# Editing a minibinder against a MADF domain-containing protein

The target is a MADF domain-containing protein from Endopterygota.

Target sequence: MMWSGEQLLELISLYQENPVIWDPKNPHYFKKNLKNDAWSNIAHSLERDVEECKNKMISLLASHRREKGKVKKSHSSGRGGDETYKSTWFAYKALAFLGDRNNPRKRRNTEVTALN

Starting binder: SLVEELLKMSDDELAAFIDRRFGGRLSPSDRRFYVRMLKQFVSAIRDGEADDNPEIQLEQLEEIFAFAEEAAAQ

In silico complex, binder last:
């Protein structure tokens, strides 16, 4: 099913409101049933399947990691002037709340981190 | 497995594990945070509240270590 930019930003907002899914400071972060409840609530609010919402969020997190990688590389180039890459991807600022949790460092399989 | 080894540890042993793995490179506040995070991970598994899939458990454990290693490198 197609997602508008507005619908994707709504998904991101609902995800942010459910820190059990993504915030290690949440005391329930490792509890599968509470994560599942949060996803059920997100999916209900969007009138979409849970798996559809999870898969879309995986894609958004992957895109965010790629954008962060570009920004990071632009800072380490050592070139002067206006060489800093600035993301124009519509969701980049919306995902800033993740901070260092969604870094591209070490090339691990990190997509599971934000959903498990 | 490492997850199974951690499940046999007391709270004090889990704290010692963090100390051995990251040494004195963590600030006192970071040490407290990652020890708590490891304890919450182990407790969720013991209480039957965590994901039962061993691959997901290992990925979550590696997430804890990746966060702590990054903090230790600061």
């Amino acid at each position: 099913m197609m997602w508008s930019g507005e619908q994707l930003l709504e998904l991101i907002s609902l995800y942010q409101e459910n820190p059990v899914i993504w915030d290690p400071k949440n005391p329930h972060y490792f509890k599968k049933n509470l994560k599942n409840d949060a996803w059920s609530n997100i999916a209900h609010s969007l009138e979409r399947d849970v798996e559809e919402c999870k898969n879309k969020m995986i894609s958004l997190l992957a895109s965010h990691r790629r954008e962060k990688g570009k920004v990071k590389k632009s800072h380490s180039s050592g070139r002067g002037g206006d060489e800093t890459y600035k993301s124009t991807w519509f969701a980049y600022k919306a995902l800033a709340f993740l901070g260092d949790r969604n870094n591209p460092r070490k090339r691990r399989n990190t997509e599971v981190t934000a959903l498990n | 497995s490492l997850v199974e080894e951690l499940l046999k540890m007391s709270d004090d042993e889990l704290a010692a594990f963090i100390d051995r793995r990251f040494g004195g490179r963590l600030s006192p506040s970071d040490r407290r945070f990652y020890v708590r995070m490891l304890k919450q991970f182990v407790s969720a598994i013991r209480d039957g509240e965590a994901d039962d899939n061993p691959e997901i458990q290992l990925e979550q454990l590696e997430e804890i270590f990746a966060f702590a290693e990054e903090a230790a490198a600061q």

Every structure and binding outcome here is a computed prediction, and none has been measured.

## Helix 3 and the neighbouring loop

Step 1. Assume V3I+R36A+Q40W+A66S is introduced. Is binding to the target predicted to drop?

Prediction: No, it rises. On binder helix 3, Gln40 only grazes the target's Pro24, Asn26, Pro27 and Phe30, whereas Trp40 packs against target Lys25 and Pro27. A broad indole ring suits a proline ring and the hydrocarbon stem of a lysine. Binder positions 3 and 36 make no steady contact before or after, and position 66 loses a faint touch on target Arg108. Tryptophan is a plausible contributor, but the pose shifts and no edit is isolated. All four carry forward as the running best.

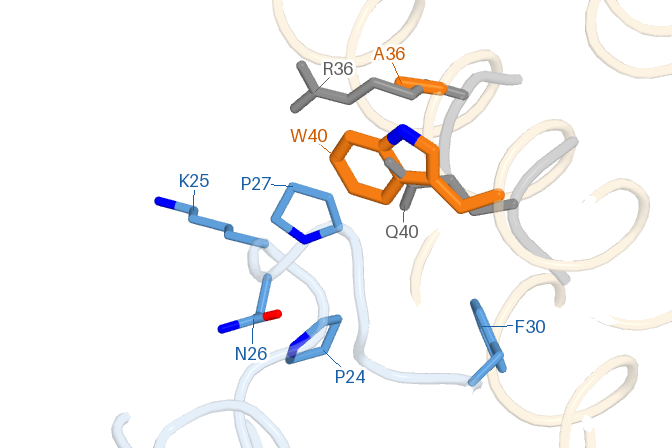
Q40W and R36A near target Pro24, Lys25, Asn26, Pro27 and Phe30, with old side chains in gray, new ones in orange and target residues in blue. Here and below, any dashes link polar atoms that lie close in one sampled model; the description keeps to bonds found in a majority of the models.

Step 2. Is the A50D+E59Y variant better, worse or the same as the running best for binding?

Prediction: Far worse, with no reliable pose. In the running best, the binder's loop residue Ala50 brushes target Phe30 and Lys32, and Glu59 on helix 4 brushes target Thr113. Such light contacts do not explain so large a loss. A new charge at 50 or a bulky ring at 59 may fit poorly, and both edits are dropped.

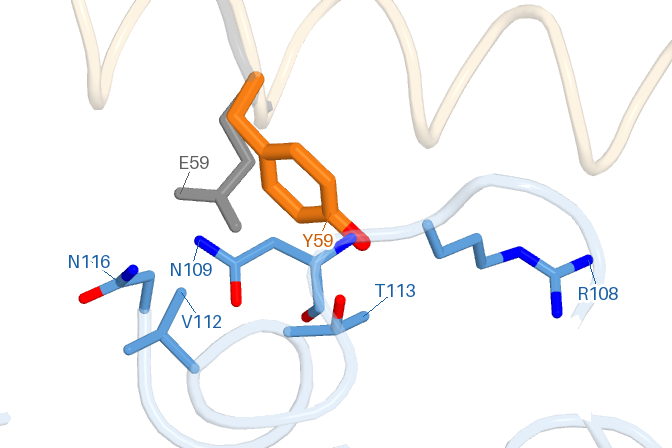
E59Y laid onto the earlier design's pose, near target Arg108, Asn109, Val112, Thr113 and Asn116.

Step 3. What does F41R+E49D+Q60N+S66R do to binding?

Prediction: It impairs binding severely, and the complex becomes uncertain. Binder Phe41 and Gln60 normally pack against target Phe30. Binder Glu49 forms a salt bridge with target Lys31 and a backbone hydrogen bond with target Lys32, while Ser66 has no steady partner. Arginine puts a charge against an aromatic patch, and the shorter aspartate and asparagine may fall short of their partners. Any of these could matter, and none is kept.

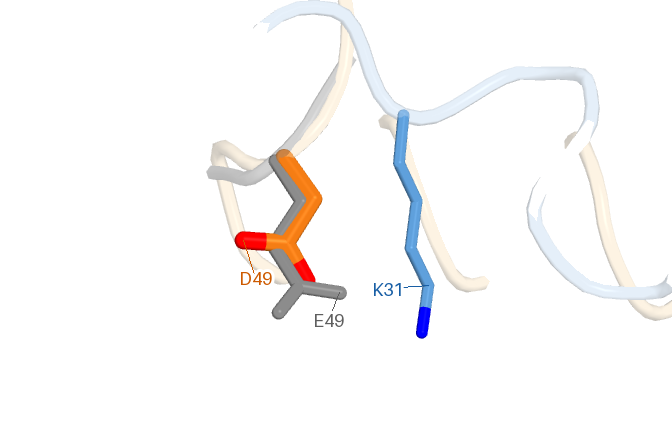
E49D laid onto the earlier design's pose, beside target Lys31.

## Helices 3 and 4 around the target's Tyr29 and Phe30

Step 4. Suppose I56V is made on its own. Is binding predicted to drop?

Prediction: Yes, it drops. Binder Ile56, on helix 4, rests against Asn116 at the end of the target chain. Valine still does so, and binder Trp40 even gains packing on target Phe30, so the contacts offer no clear explanation. Valine is one carbon smaller and less comfortable in a helix, which may count here. Ile56 stays.

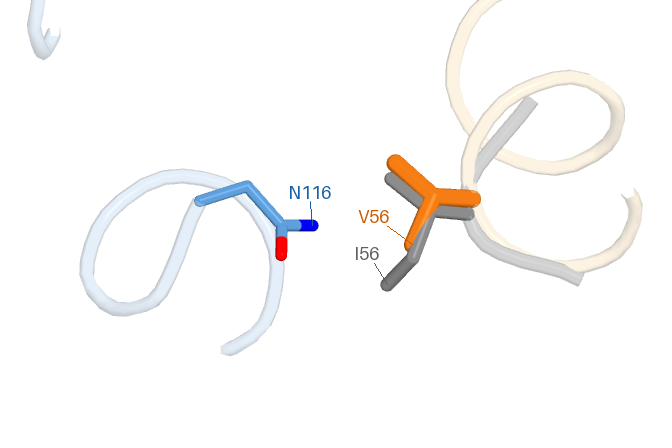
I56V beside target Asn116.

Step 5. How does I56Y+E63R+S66A+F67L compare with the running best?

Prediction: It binds far worse, with no dependable placement on the target. These edits all lie on binder helix 4, where Ile56 meets target Asn116, Glu63 packs and hydrogen bonds with target Tyr29, and Phe67 covers target Pro24. Position 66 has no steady contact to lose. Arginine cannot accept a hydrogen bond as glutamate does, a plausible cost, though the other edits may share the blame. The set is discarded.

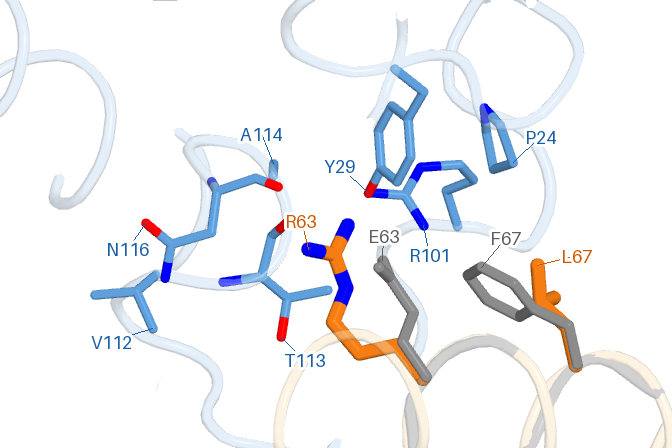
E63R and F67L laid onto the earlier design's pose, near target Pro24, Tyr29, Arg101 and Asn116.

Step 6. What effect does F33Y have on binding?

Prediction: It leaves binding about unchanged. Binder Phe33, on helix 3, packs against target Pro24 and Lys25. Tyrosine keeps the Lys25 packing and adds a hydrogen bond to that residue's backbone, but gives up Pro24. Meanwhile, target Phe30 gains binder Trp40 and loses binder Met37. The gains and losses seem to cancel, so the running best keeps Phe33.

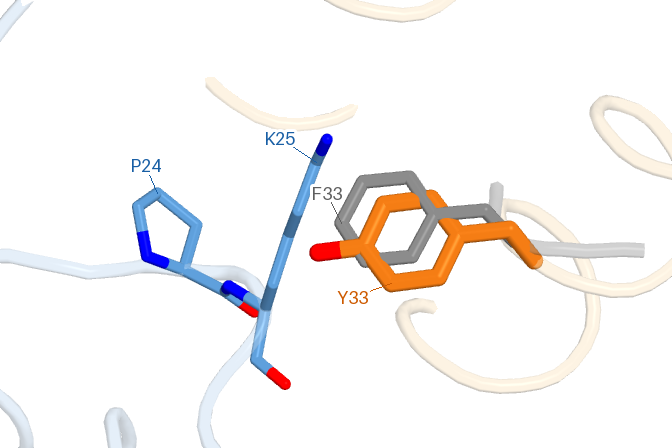
F33Y beside target Pro24 and Lys25.

Step 7. Assume M37R+A50L+D51E+E59R is introduced. Is binding predicted to fall?

Prediction: Yes, steeply, and no convincing pose remains. Binder Met37 normally lies against target Pro24 and Phe30, a nonpolar surface likely to suit methionine better than arginine. Binder Asp51 makes a salt bridge with target Lys32, and glutamate preserves the charge but changes the reach. Binder Ala50 and Glu59, previously only in glancing contact, both grow. The cause cannot be narrowed down, and nothing carries forward.

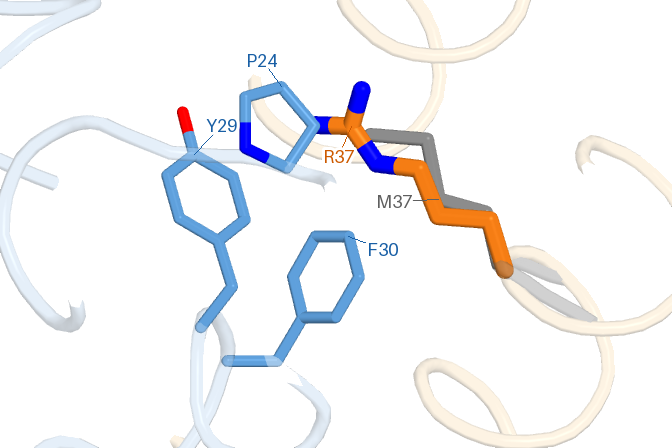
M37R laid onto the earlier design's pose, near target Pro24, Tyr29 and Phe30.

Step 8. Is the E63D variant better, worse or the same for binding?

Prediction: Worse. Binder Glu63 packs and hydrogen bonds with target Tyr29, whereas Asp63 hardly reaches it. The pose shifts, and binder Trp40 picks up target Phe30 without making up the loss. Since the charge is unchanged, the likely lesson is length: glutamate's extra methylene brings the carboxylate within range of the tyrosine. Glu63 is retained.

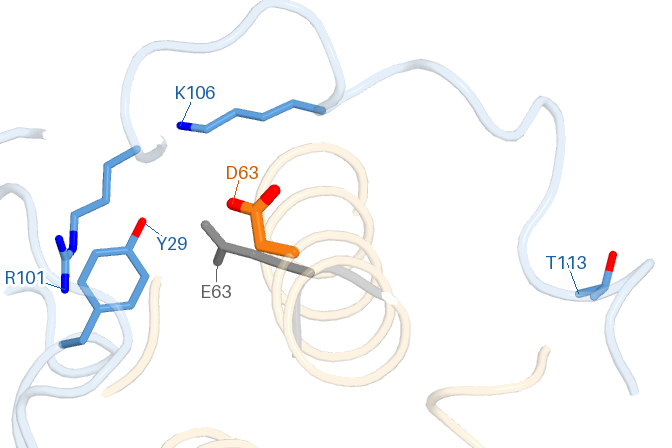
E63D near target Tyr29, Arg101, Lys106 and Thr113.

Step 9. What does F41Y+A50M+Q60L+E63M do to binding?

Prediction: It weakens binding greatly, leaving the pose unresolved. Binder Phe41 and Gln60 pack on target Phe30 in the running best, with Ala50 at the edge of that contact. Tyrosine adds a hydroxyl to this cluster, leucine removes an amide, and Met50 adds bulk. Met63 also lacks the carboxylate that bonds to target Tyr29. That loss fits step 8, although it is not isolated here. All four edits are left behind.

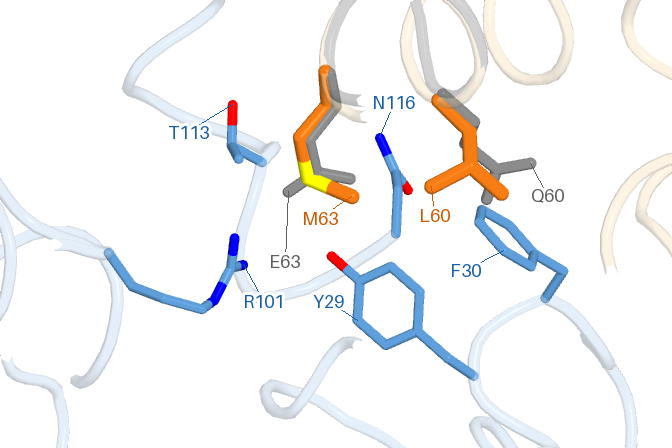
E63M and Q60L laid onto the earlier design's pose, near target Tyr29, Phe30, Arg101, Thr113 and Asn116.

## The end of helix 4 and the binder's outer positions

Step 10. Suppose S66Y+E70Q is introduced. Is binding predicted to drop?

Prediction: No, it improves. Binder Ser66 has no steady contact, but Tyr66 packs against target Arg105, and aromatic rings pair well with arginine's flat, charged group. Gln70 gives up the salt bridge that binder Glu70 makes with target Lys106. The pose shifts, with binder Trp40 gaining target Phe30 and binder Phe67 leaving target Pro24. The new packing may outweigh the lost bridge, though neither edit is tested alone. Both join the running best.

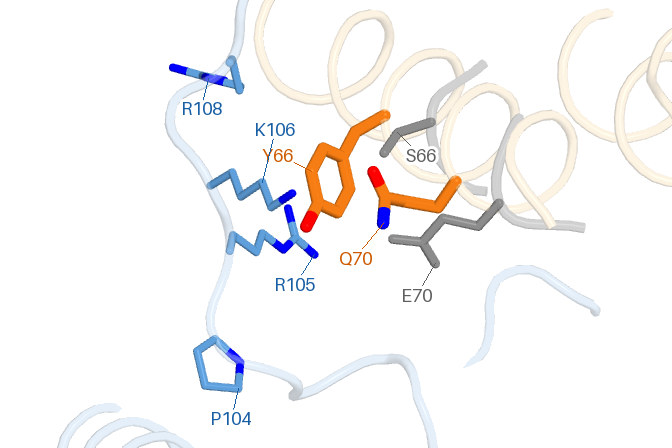
S66Y and E70Q near target Pro104, Arg105, Lys106 and Arg108.

Step 11. Is the K39Q variant better, worse or the same as the running best?

Prediction: Far worse for binding. Neither lysine nor glutamine at binder position 39, on helix 3, holds a steady contact with the target. The visible change is remote: binder Tyr66 loses its packing on target Arg105. Lys39 may help through the binder's own structure or charge balance, but the contacts leave the size of this effect unexplained. Lys39 stays.

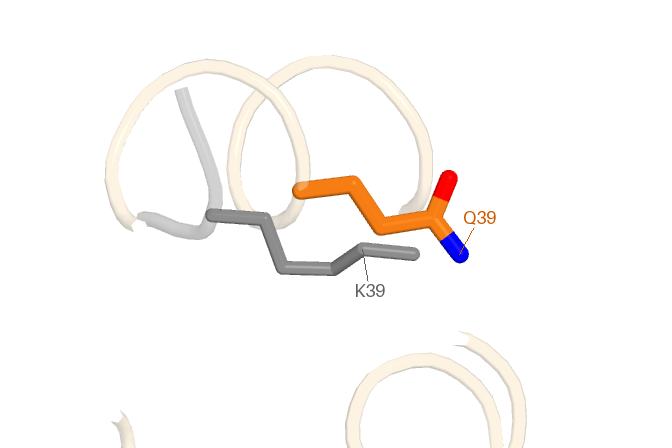
K39Q, with no target residue close enough to be drawn.

Step 12. What does S1E+R21K do to binding?

Prediction: It leaves binding much the same. Binder position 1 is at the chain's start and position 21 is on helix 2, and neither engages the target steadily before or after. An added charge at the terminus and a swap between basic residues appear to be tolerated. The running best is unchanged.

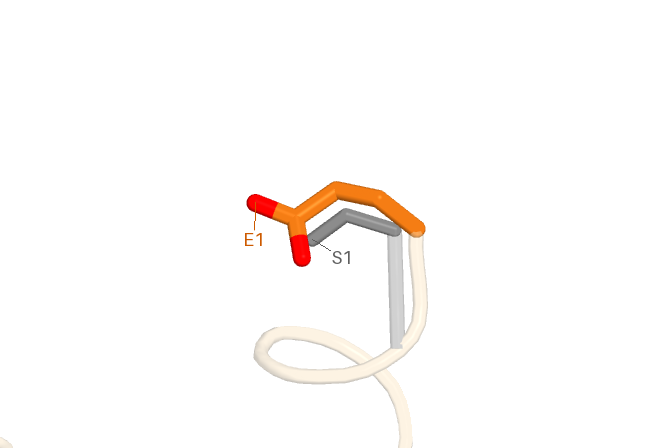
S1E, with the old binder laid onto the new pose and no target residue close enough to be drawn.

## The face against the target's Pro24 to Lys32

Step 13. Assume R21Q+M37Y+D51E+I64L is introduced. Is binding predicted to weaken?

Prediction: Yes, sharply, with no trustworthy pose. Binder Met37 now packs against target Pro24, Tyr29 and Phe30, and binder Ile64 also meets Phe30. A rigid tyrosine or a differently branched leucine could upset that fit. D51E again lengthens the partner of target Lys32, while binder Arg21 has no steady contact to lose. As in step 7, edits at 37 and 51 come together, so their effects cannot be separated. None is adopted.

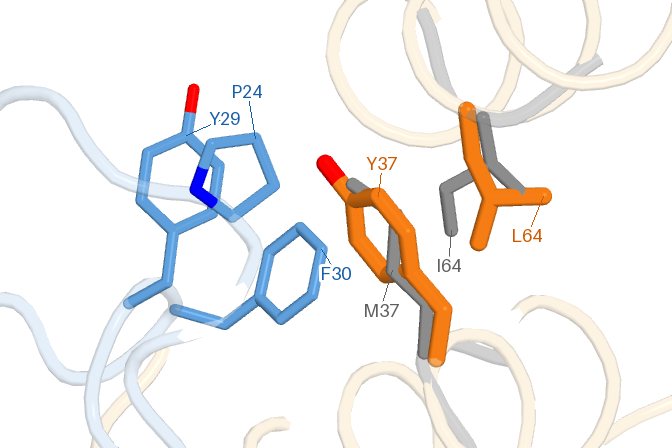
M37Y and I64L laid onto the earlier design's pose, near target Pro24, Tyr29 and Phe30.

Step 14. How does E5A+A44G compare with the running best for binding?

Prediction: Far worse, and the binder's placement is uncertain. Binder Ala44 presses its methyl group against target Phe30, while Glu5, on helix 1, has no steady target contact. Glycine removes that methyl and tends to loosen helices, making A44G the likelier cause, though E5A cannot be excluded. Both are dropped.

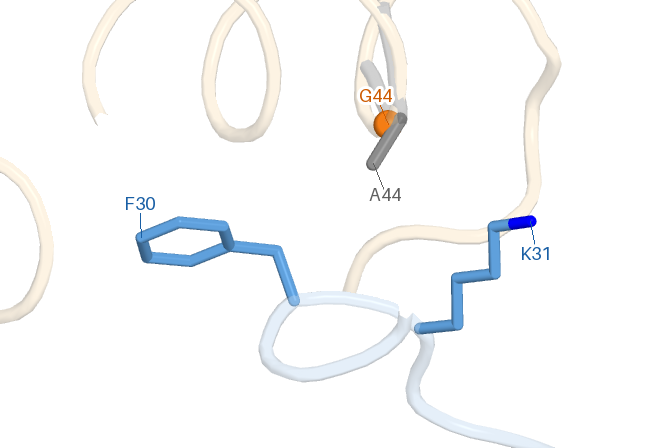
A44G laid onto the earlier design's pose, near target Phe30 and Lys31.

Step 15. What effect does F67R have on binding?

Prediction: It leaves binding roughly level. Binder Phe67 now packs against target Arg101 and Arg105. Arg67 instead packs on target Pro24 and brings its positive charge close to Arg105. The new packing may offset the repulsion, which suggests that a ring is not essential here. With no gain, Phe67 remains.

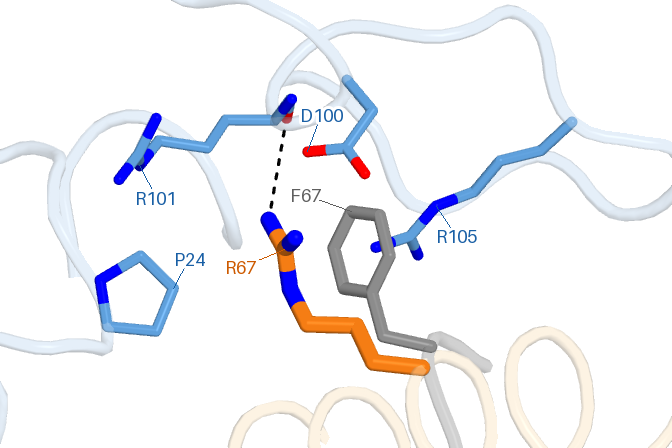
F67R near target Pro24, Asp100, Arg101 and Arg105.

Step 16. Suppose F33T is made. Is binding predicted to drop?

Prediction: No, it rises. Binder Thr33 keeps the packing on target Lys25 but loses phenylalanine's contact with Pro24. Binder Met37 also stops packing on target Phe30, and binder Glu63 stops packing on Tyr29 while keeping its hydrogen bond. These losses do not explain the gain. With tyrosine neutral in step 6, one reading is that this position needs no ring and a smaller side chain lets the binder settle better. F33T enters the running best.

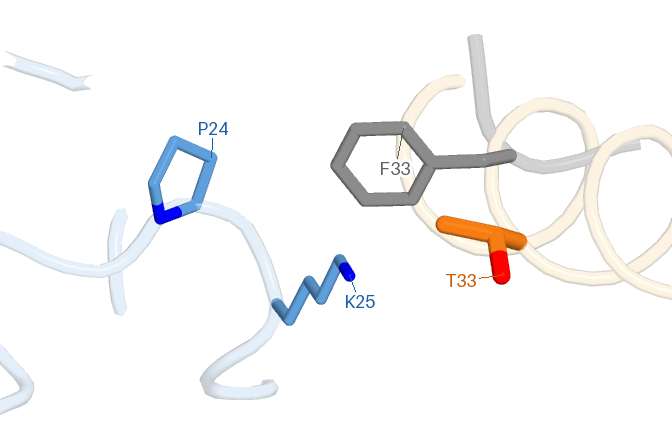
F33T beside target Pro24 and Lys25.

Step 17. Is the E49G+D51S+I56R+E63D variant better, worse or the same for binding?

Prediction: Far worse, with no credible pose. Glycine and serine remove the binder loop's acidic partners for target Lys31 and Lys32. Arginine replaces binder Ile56 at target Asn116, and aspartate shortens the side chain that bonds to target Tyr29. E63D already lowers predicted binding alone, and losing the salt bridges probably adds to the cost. The set is rejected.

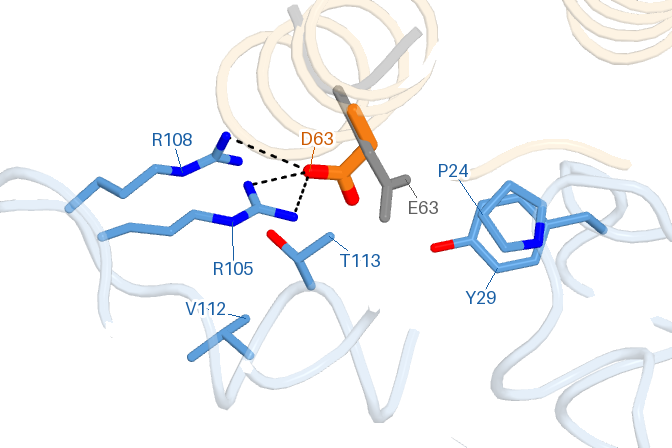
E63D near target Pro24, Tyr29, Arg105, Arg108, Val112 and Thr113.

## The complete interface

The best design overall comes from step 16 and carries V3I+F33T+R36A+Q40W+A66Y+E70Q relative to the start. It is predicted to bind far better than the starting binder, with a confidently modelled interface.

Final binder: SLIEELLKMSDDELAAFIDRRFGGRLSPSDRRTYVAMLKWFVSAIRDGEADDNPEIQLEQLEEIFYFAEQAAAQ

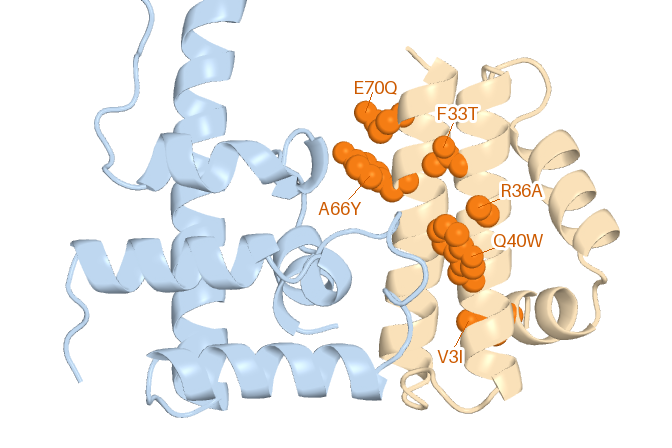
The whole final complex, with the target in pale blue, the binder in pale orange and side chains that differ from the start as orange spheres.

The predictions favor a binder that surrounds target Phe30 with Trp40, Phe41, Ala44, Gln60 and Ile64. Trp40 also spans target Lys25 to Pro27, beside flexible Met37 on Pro24 and Lys25 and small Thr33 on Lys25. In the binder's loop, acidic Glu49 and Asp51 pair with target Lys31 and Lys32.

Along binder helix 4, the models favor isoleucine over valine at 56, next to target Asn116, whose backbone hydrogen bonds with Gln60. Position 63 wants glutamate's reach to target Tyr29. Aromatic Tyr66 and Phe67 meet target Arg105 and Arg101, though 67 also tolerates arginine.

The clearest things to avoid, by these predictions, are shortening binder Ile56 or Glu63 and replacing Lys39 with glutamine, despite its lack of steady contact. Adding charge or glycine around target Phe30, or altering the binder's acidic loop, also looks risky, although that evidence comes only from combined edits.